The target was the major pollen allergen Bet v 1-D/H: MVAGVLTQEFTSTVSVDRLWKAGVDDAHNLLPTLLPHIISSIEVLQGSGGPGTLKKFTFTNAETDYKHLTDRVDVYDAPNHIFKHSVIEGGLIGTKLKSYGFEVKVEAAEGGCLIKMKVEYDSIDGGFPTEEEAEKIIGEVVGMTKAVEGHLLANPGAYN

The starting design was a minibinder of 77 residues: MFHAFGLPDLLGKPEDGSLEGRLEALIRAARKYRGNPDMMAFLEVHFNALRAAMESENAPEDLRRRIEEAMREFFGQ

The two are predicted to dock like this:
Amino acid sequence: MVAGVLTQEFTSTVSVDRLWKAGVDDAHNLLPTLLPHIISSIEVLQGSGGPGTLKKFTFTNAETDYKHLTDRVDVYDAPNHIFKHSVIEGGLIGTKLKSYGFEVKVEAAEGGCLIKMKVEYDSIDGGFPTEEEAEKIIGEVVGMTKAVEGHLLANPGAYN
Amino acid sequence: MFHAFGLPDLLGKPEDGSLEGRLEALIRAARKYRGNPDMMAFLEVHFNALRAAMESENAPEDLRRRIEEAMREFFGQ
Repeated sequence: MVAGVLTQEFTSTVSVDRLWKAGVDDAHNLLPTLLPHIISSIEVLQGSGGPGTLKKFTFTNAETDYKHLTDRVDVYDAPNHIFKHSVIEGGLIGTKLKSYGFEVKVEAAEGGCLIKMKVEYDSIDGGFPTEEEAEKIIGEVVGMTKAVEGHLLANPGAYN
Repeated sequence: MFHAFGLPDLLGKPEDGSLEGRLEALIRAARKYRGNPDMMAFLEVHFNALRAAMESENAPEDLRRRIEEAMREFFGQ
């Protein structure tokens, strides 16, 4: 079995509520504006944010290995700030991975929050991901979260 | 958003898997996206990961100096 888990966490001075609103609730609107060189659009195909919600990511750069993916919400637990979602079509599915998904948990902490991120995957073969590829994958999750955090810090009134 | 794309072209393709090749690719990406602070925040994460890898692997002093210089140029560190 070629299953794997990648984890990372860091603290932020941004409140749990602002990070949740920007990074989970409104991410489909926010991310294409923050990272237009990566994401052209995120379209909600069905649902309203709870489990079963489908979102289609369309990528900007023609230099990518693929142009879109479909993401499904698996868990939306707003009271505990736990959000899980999986790629069900496109992206790395069918070429590198049999399955992959993401989990975030945002916990309140003195002065802000603690952000816990996880990537879970099942590889088609044992050659992917290498250590470098795994670092790249988790780095993309963290980097996107850092871009959202930076936006919130630069715009204190956003998502209050 | 808590997502990964696995997009090698986004961060620049290194000539090989070496620490030096990975640094060259990140520098090219940072120059390309320098005018976008959100992209630079995204890229800074990858620079930090590479710096940590250089420390863990006891990279040559010259290479470690080069990444510190790049990070000062792009991120003010």

The site was a largely hydrophobic cavity in the target, lined by strand residues such as Phe57, His85 and Phe102 and bordered by a helix carrying Glu132 to Ala147 and by loops around Ile38 and Glu63. The binder's N-terminal loop reached into the cavity, while its first and second helices lay against the rim. All structures and outcomes described here came from a structure prediction model rather than from measurement, and real binding may differ.

## Trial 1: His46Arg

His46, in the binder's second helix, lay against the target's Lys136, Gly139 and Glu140 and hydrogen-bonded to the Gly139 backbone. With His46Arg, the design was predicted to bind far more weakly than the start. The model could not place it reliably, perhaps because long, flexible arginine was a poor substitute for a compact ring so close to the target helix.

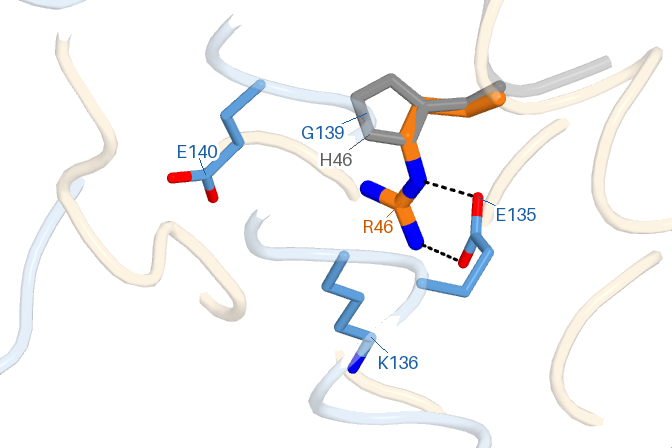
His46Arg near Lys136, Gly139 and Glu140, with the old side chain gray, the new one orange and the target's residues blue. Only one of the repeated predictions is pictured each time, with dashes for its possible hydrogen bonds; the text counts only contacts that most of the models share.

## Trial 2: Phe5Tyr

Phe5Tyr added a hydroxyl to a binder ring nestled among the target's Ile38, Ile39, Phe57, Phe59, Leu69 and Met144. Predicted affinity was much lower, and no dependable binding arrangement emerged. The pocket may have lacked either room or a hydrogen-bonding partner for the hydroxyl.

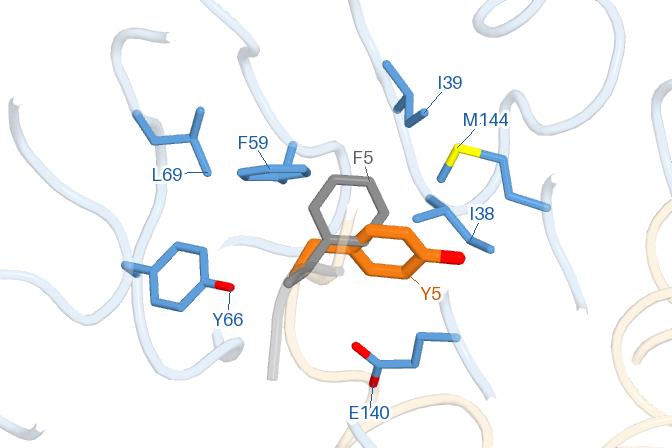
Phe5Tyr among the target's Ile38, Ile39, Phe59, Leu69 and Met144.

## Trial 3: Met39Tyr

Met39, early in the binder's second helix, touched the target's Leu35, His37 and Ile38. The Met39Tyr variant was expected to be a far weaker binder. Its position on the target was uncertain, but a rigid ring plausibly could not follow this surface as flexible methionine had.

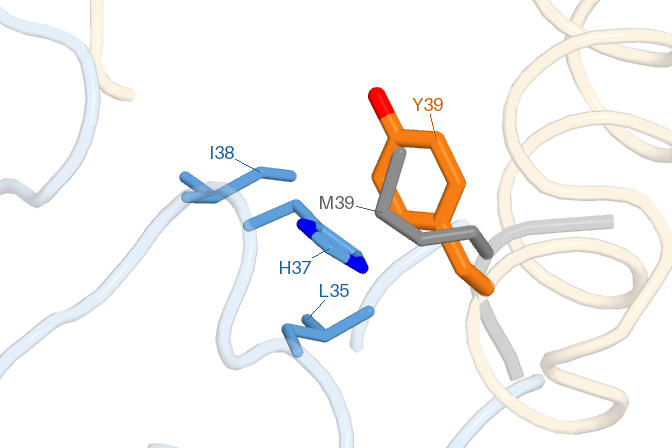
Met39Tyr beside the target's Leu35, His37 and Ile38.

## Trial 4: Phe5Asn

Phe5Asn put a small polar residue in place of the binder ring that occupied the pocket around the target's Phe57 and Phe59. Predicted affinity was essentially unchanged, and the starting design remained the running best.

Asn5 gave up the pocket contacts, touched the target's Tyr66 and kept a backbone hydrogen bond to Glu140. The binder's Met1 gained a hydrogen bond to the target's Thr145, while its His3 lost one to Val141. Taken with the tyrosine result, this suggested that the loop could adjust to a smaller residue more readily than to a larger one.

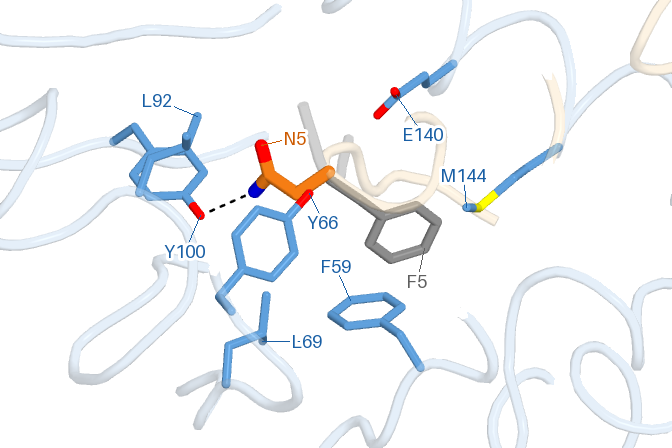
Phe5Asn with the target's Phe59, Tyr66, Leu69, Glu140 and Met144.

## Trial 5: Leu10Gln

Leu10, in the binder's N-terminal loop, rested on the target's Ile38. Leu10Gln was predicted to bind more weakly, and the modelled complex was unreliable. A polar amide was presumably a poorer partner for isoleucine than leucine had been.

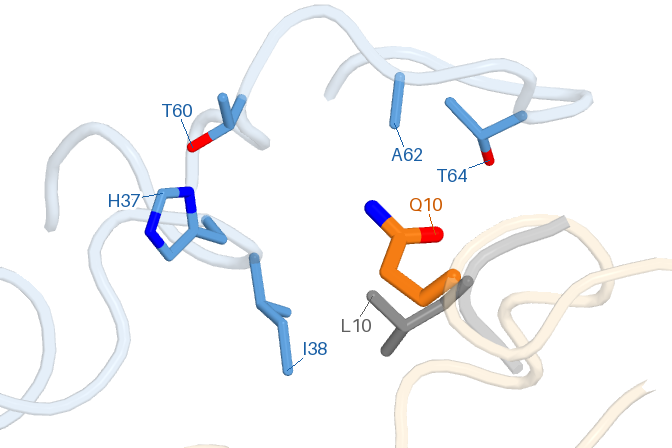
Leu10Gln near the target's His37, Ile38 and Thr64.

## Trial 6: Arg22Asn

From the binder's first helix, Arg22 formed salt bridges with the target's Glu132 and Glu135. After the Arg22Asn replacement, predicted affinity was far lower. No trustworthy contacts could be read from the model, but asparagine had neither the charge nor the reach of arginine, which probably mattered at this acidic patch.

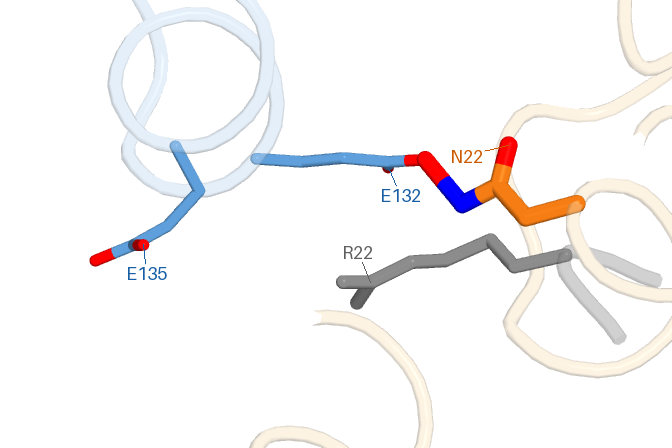
Arg22Asn opposite the target's Glu132 and Glu135.

## Trial 7: Ala4Ile

Ala4Ile enlarged a binder residue that sat inside the cavity against the target's Phe102 and Ile137. The result was expected to be a much weaker binder, and its placement remained unresolved. Although the neighbours were hydrophobic, a branched side chain may have been too bulky for the space.

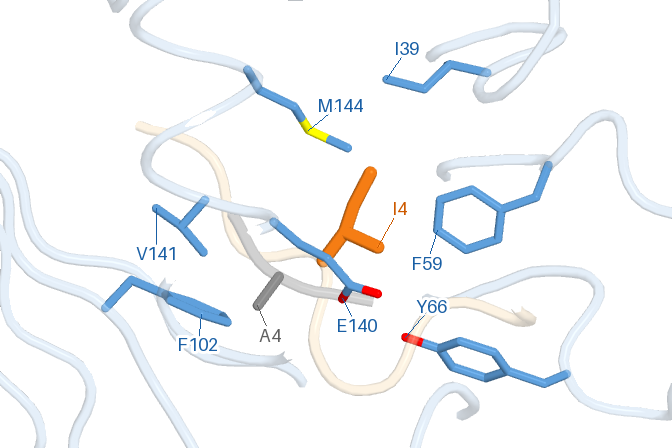
Ala4Ile amid the target's Phe59, Tyr66, Phe102 and Val141.

## Trial 8: Lys32Pro

Lys32, late in the binder's first helix, only grazed the target's Asn61. With Lys32Pro, the design was predicted to bind much more weakly and had no well-defined position on the target. So faint a contact hardly explained the loss. More likely, proline, which cannot donate a backbone hydrogen bond, disturbed the helix.

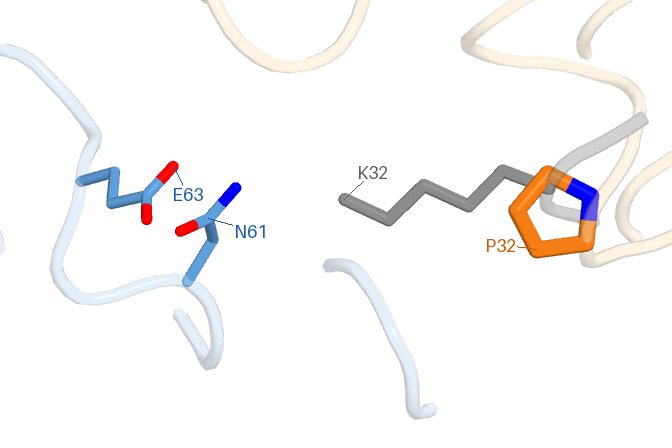
Lys32Pro near the target's Asn61 and Glu63.

## Trial 9: Leu50Arg

Leu50, in the binder's second helix, had no consistent contact with the target. Leu50Arg was predicted to bind more tightly and became the running best.

Arg50 formed a salt bridge with the target's Glu135, while the binder's Arg22 lost its own bridge to that residue and remained paired with Glu132. The binder's Phe42 also gained contact with the target's Leu35, although the hydrogen bond from binder His3 to target Val141 disappeared. Giving each glutamate its own positive partner was the likely benefit.

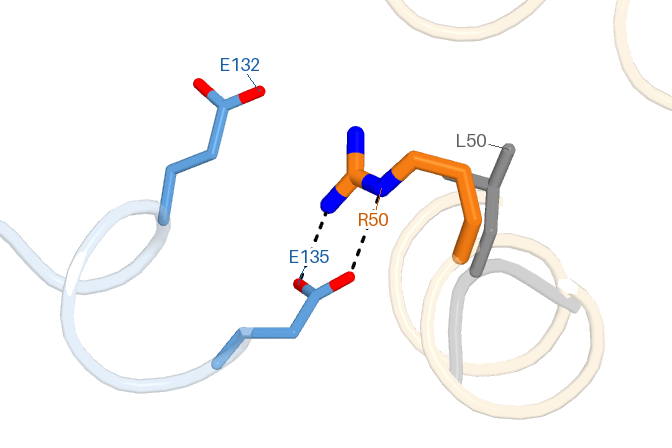
Leu50Arg opposite the target's Glu132 and Glu135.

## Trial 10: His46Arg

His46Arg was tried again, now with Arg50 present. The binder's histidine still touched the target's Gly139 and Glu140 and hydrogen-bonded to the Gly139 backbone. Predicted affinity was far lower than that of the running best. Arg46 touched only Gly139 and made no salt bridge with Glu140, which suggested that histidine's fit and hydrogen bond mattered more here than positive charge.

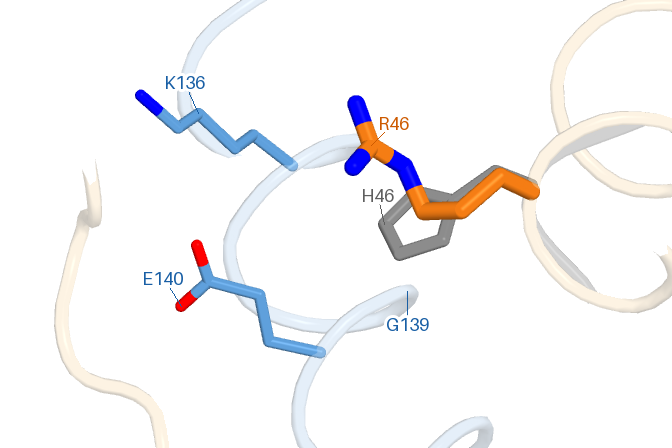
His46Arg beside the target's Lys136, Gly139 and Glu140.

## Trial 11: Arg50Lys

Arg50Lys exchanged the binder's partner for the target's Glu135 for another positive residue. The variant was predicted to bind about as tightly, so arginine was retained. Lys50 formed salt bridges with Glu132 and Glu135, along with a hydrogen bond to Glu135 involving the backbone. Charge and reach, which both residues offered, appeared to be what counted.

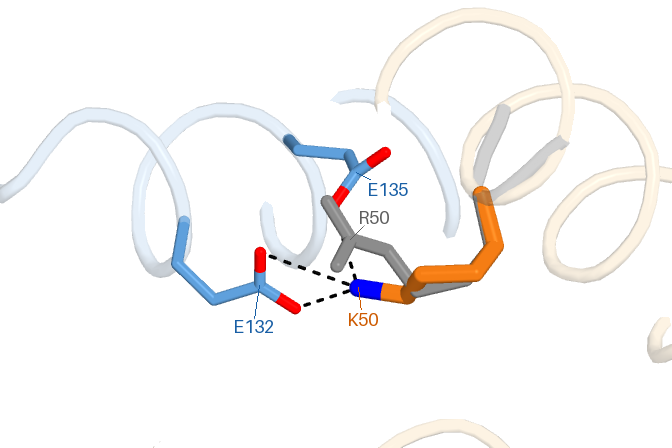
Arg50Lys facing the target's Glu132 and Glu135.

## Trial 12: Pro8Lys

Pro8, in the binder's N-terminal loop, just brushed the target's Lys136. Pro8Lys was expected to be a far weaker binder. Lys8 lay along the target's Glu63, Thr64 and Asp65, with a hydrogen bond between its backbone and that of Glu63, while the binder's Phe5 lost contact with the target's Ile39 and Phe57. Without proline's restraint the loop apparently rearranged, and its new contacts did not compensate.

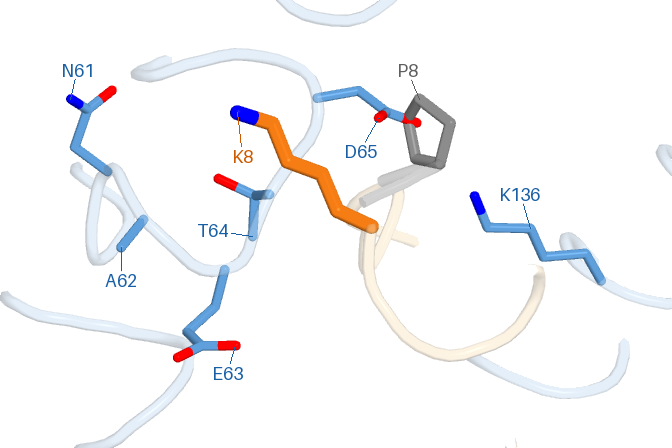
Pro8Lys with the target's Glu63, Thr64, Asp65 and Lys136.

## Trial 13: Val45Asp

Val45, in the binder's second helix, fitted against the target's Gly139, Val142, Gly143 and Lys146. Val45Asp left predicted affinity much lower, and the model found no convincing complex. The glycines offered a flat surface suited to a small hydrophobic group, and burying a carboxylate there was probably costly, even with Lys146 nearby.

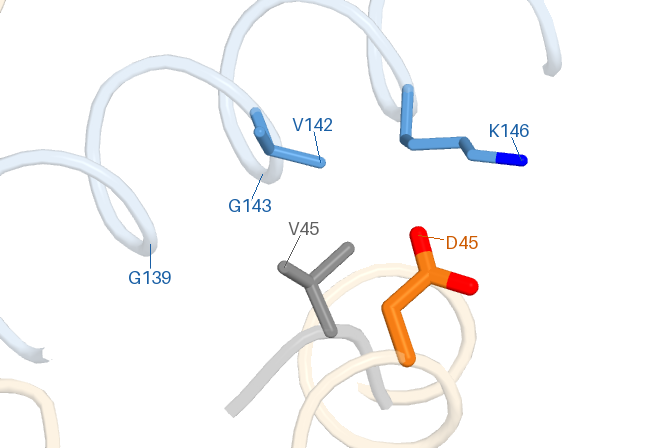
Val45Asp against the target's Gly139, Val142, Gly143 and Lys146.

## Trial 14: Arg50Tyr

Arg50Tyr put an uncharged aromatic residue where the binder had formed a salt bridge with the target's Glu135. This design was predicted to bind more weakly. Like the original leucine, Tyr50 made no lasting target contact, and the hydrogen bond from binder His46 to target Gly139 was also lost. The position seemed to need positive charge rather than bulk.

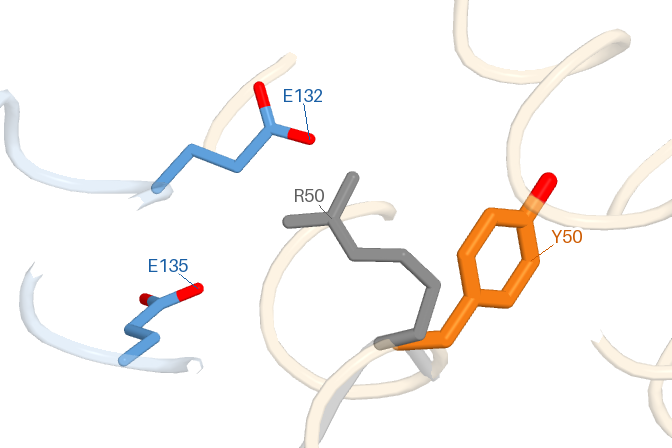
Arg50Tyr near the target's Glu132 and Glu135.

## Trial 15: Pro8Gln

Pro8Gln placed a neutral polar residue at the binder position that had skimmed the target's Lys136. Predicted affinity was lower. Gln8 made the same backbone hydrogen bond to the target's Glu63 as lysine had, while the binder's Phe5 and Leu10 lost contact with the target's Phe57 and Ile38, respectively. A similar shift with charged and neutral replacements pointed to proline's role in shaping the loop.

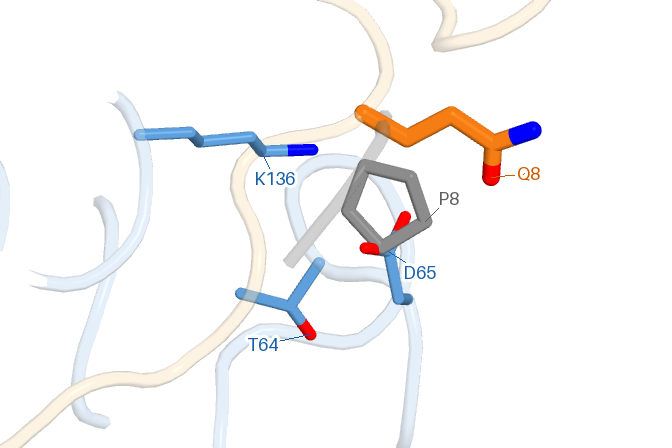
Pro8Gln with the target's Thr64, Asp65 and Lys136.

## Trial 16: Asp9Gly

The binder's Asp9 touched the target's Glu63 and Thr64, bringing like charges close together. Asp9Gly was expected to be a much weaker binder. Gly9 retained only a marginal contact with Glu63. Any relief of repulsion was presumably outweighed by the lost side chain or by added flexibility in the loop.

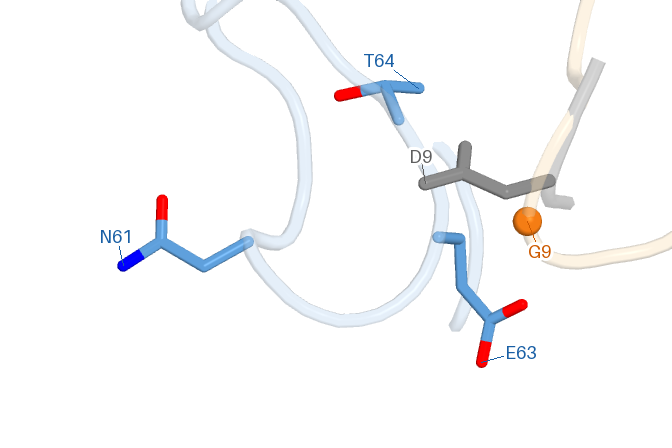
Asp9Gly beside the target's Asn61, Glu63 and Thr64.

## Trial 17: Met1Ala

In the running best, Met1 touched the target's Leu19, Gly23, Leu31, Thr145 and Val148, and its backbone hydrogen-bonded to that of Gly23. Met1Ala made little difference to predicted affinity and was not carried forward. Ala1 lost most of the hydrophobic contacts but kept the bond to Gly23 and added a backbone hydrogen bond to Thr145. The chain's tip may therefore have been held mainly through its backbone.

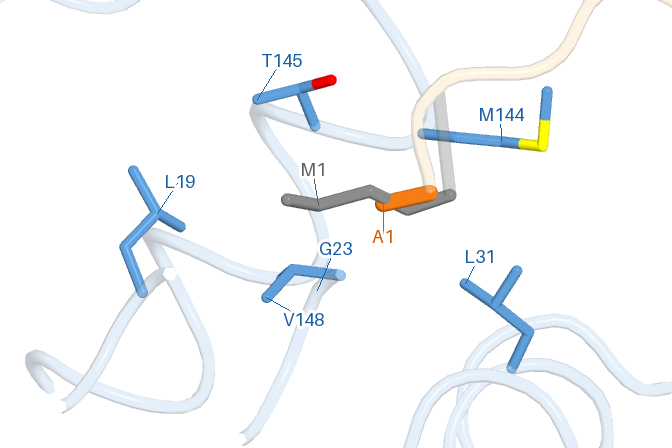
Met1Ala among the target's Leu19, Gly23, Leu31, Thr145 and Val148.

## Trial 18: Phe42Trp

Phe42, in the binder's second helix, was wedged among the target's Leu35, Ile38, Glu140, Gly143 and Met144. The Phe42Trp design was predicted to bind far more weakly. Despite its greater size, Trp42 touched only Ile38 and Gly143, which suggested that the indole could not settle into the space the phenyl ring had filled.

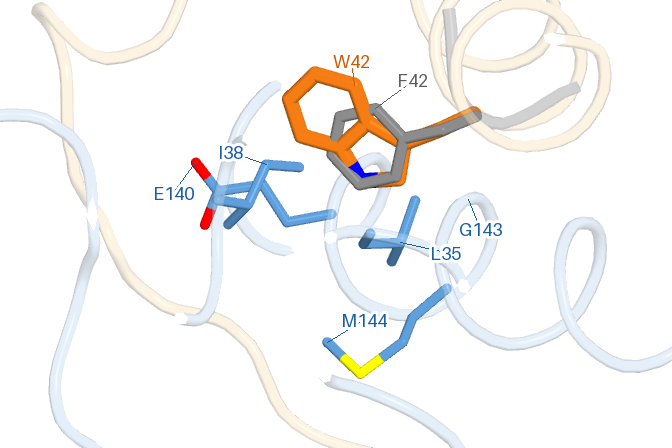
Phe42Trp among the target's Leu35, Ile38, Glu140, Gly143 and Met144.

## Trial 19: Asp38Pro

Asp38, at the beginning of the binder's second helix, rested on the target's Leu34. With Asp38Pro, predicted affinity was higher, and this design became the running best.

Pro38 still touched Leu34, while the binder's Met39 and Phe42 lost contact with the target's Leu35, so the contacts alone did not explain the gain. Proline is often well accommodated in a helix's first turn, where it may have steadied the backbone while offering leucine a nonpolar neighbour.

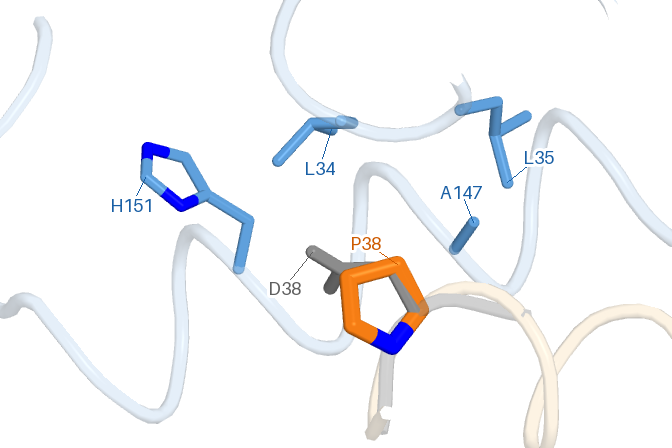
Asp38Pro near the target's Leu34, Leu35 and Ala147.

## The resulting design and the target's preferences

The best design overall carried Asp38Pro + Leu50Arg. It had a confidently modelled interface and was predicted to bind far more tightly than the start.

Its sequence was: MFHAFGLPDLLGKPEDGSLEGRLEALIRAARKYRGNPPMMAFLEVHFNARRAAMESENAPEDLRRRIEEAMREFFGQ

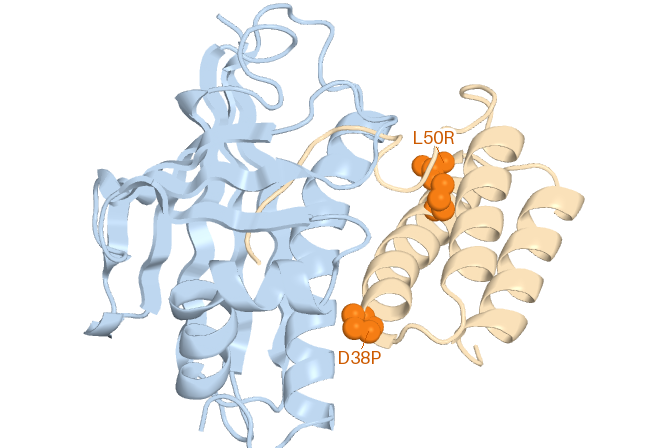
The whole final complex, with the target pale blue, the binder pale orange and the side chains that differ from the start as orange spheres.

Within the cavity, the predictions favored a binder loop with small alanine at position 4, leucine over glutamine at 10, and Pro8 and Asp9 retained, probably to preserve its shape. Position 1 tolerated alanine, and position 5 accepted phenylalanine or asparagine but not tyrosine. The binder's Phe2 and His3 also made extensive contacts, although neither was varied.

At the rim, the predictions favored a close fit: binder Met39 against the target's His37 and Ile38, and binder Phe42, Val45 and His46 against the target helix around Gly139 and Gly143. The target's Glu132 and Glu135 were best met by long, positive side chains, with arginine at binder position 22 and arginine or lysine at 50. Proline suited the start of the second helix, at 38, but not position 32 in the first. The changes to avoid, according to the predictions, were extra bulk at binder positions 4, 5, 39, 42 and 46, negative charge at 45, and loss of the positive charges facing the glutamates.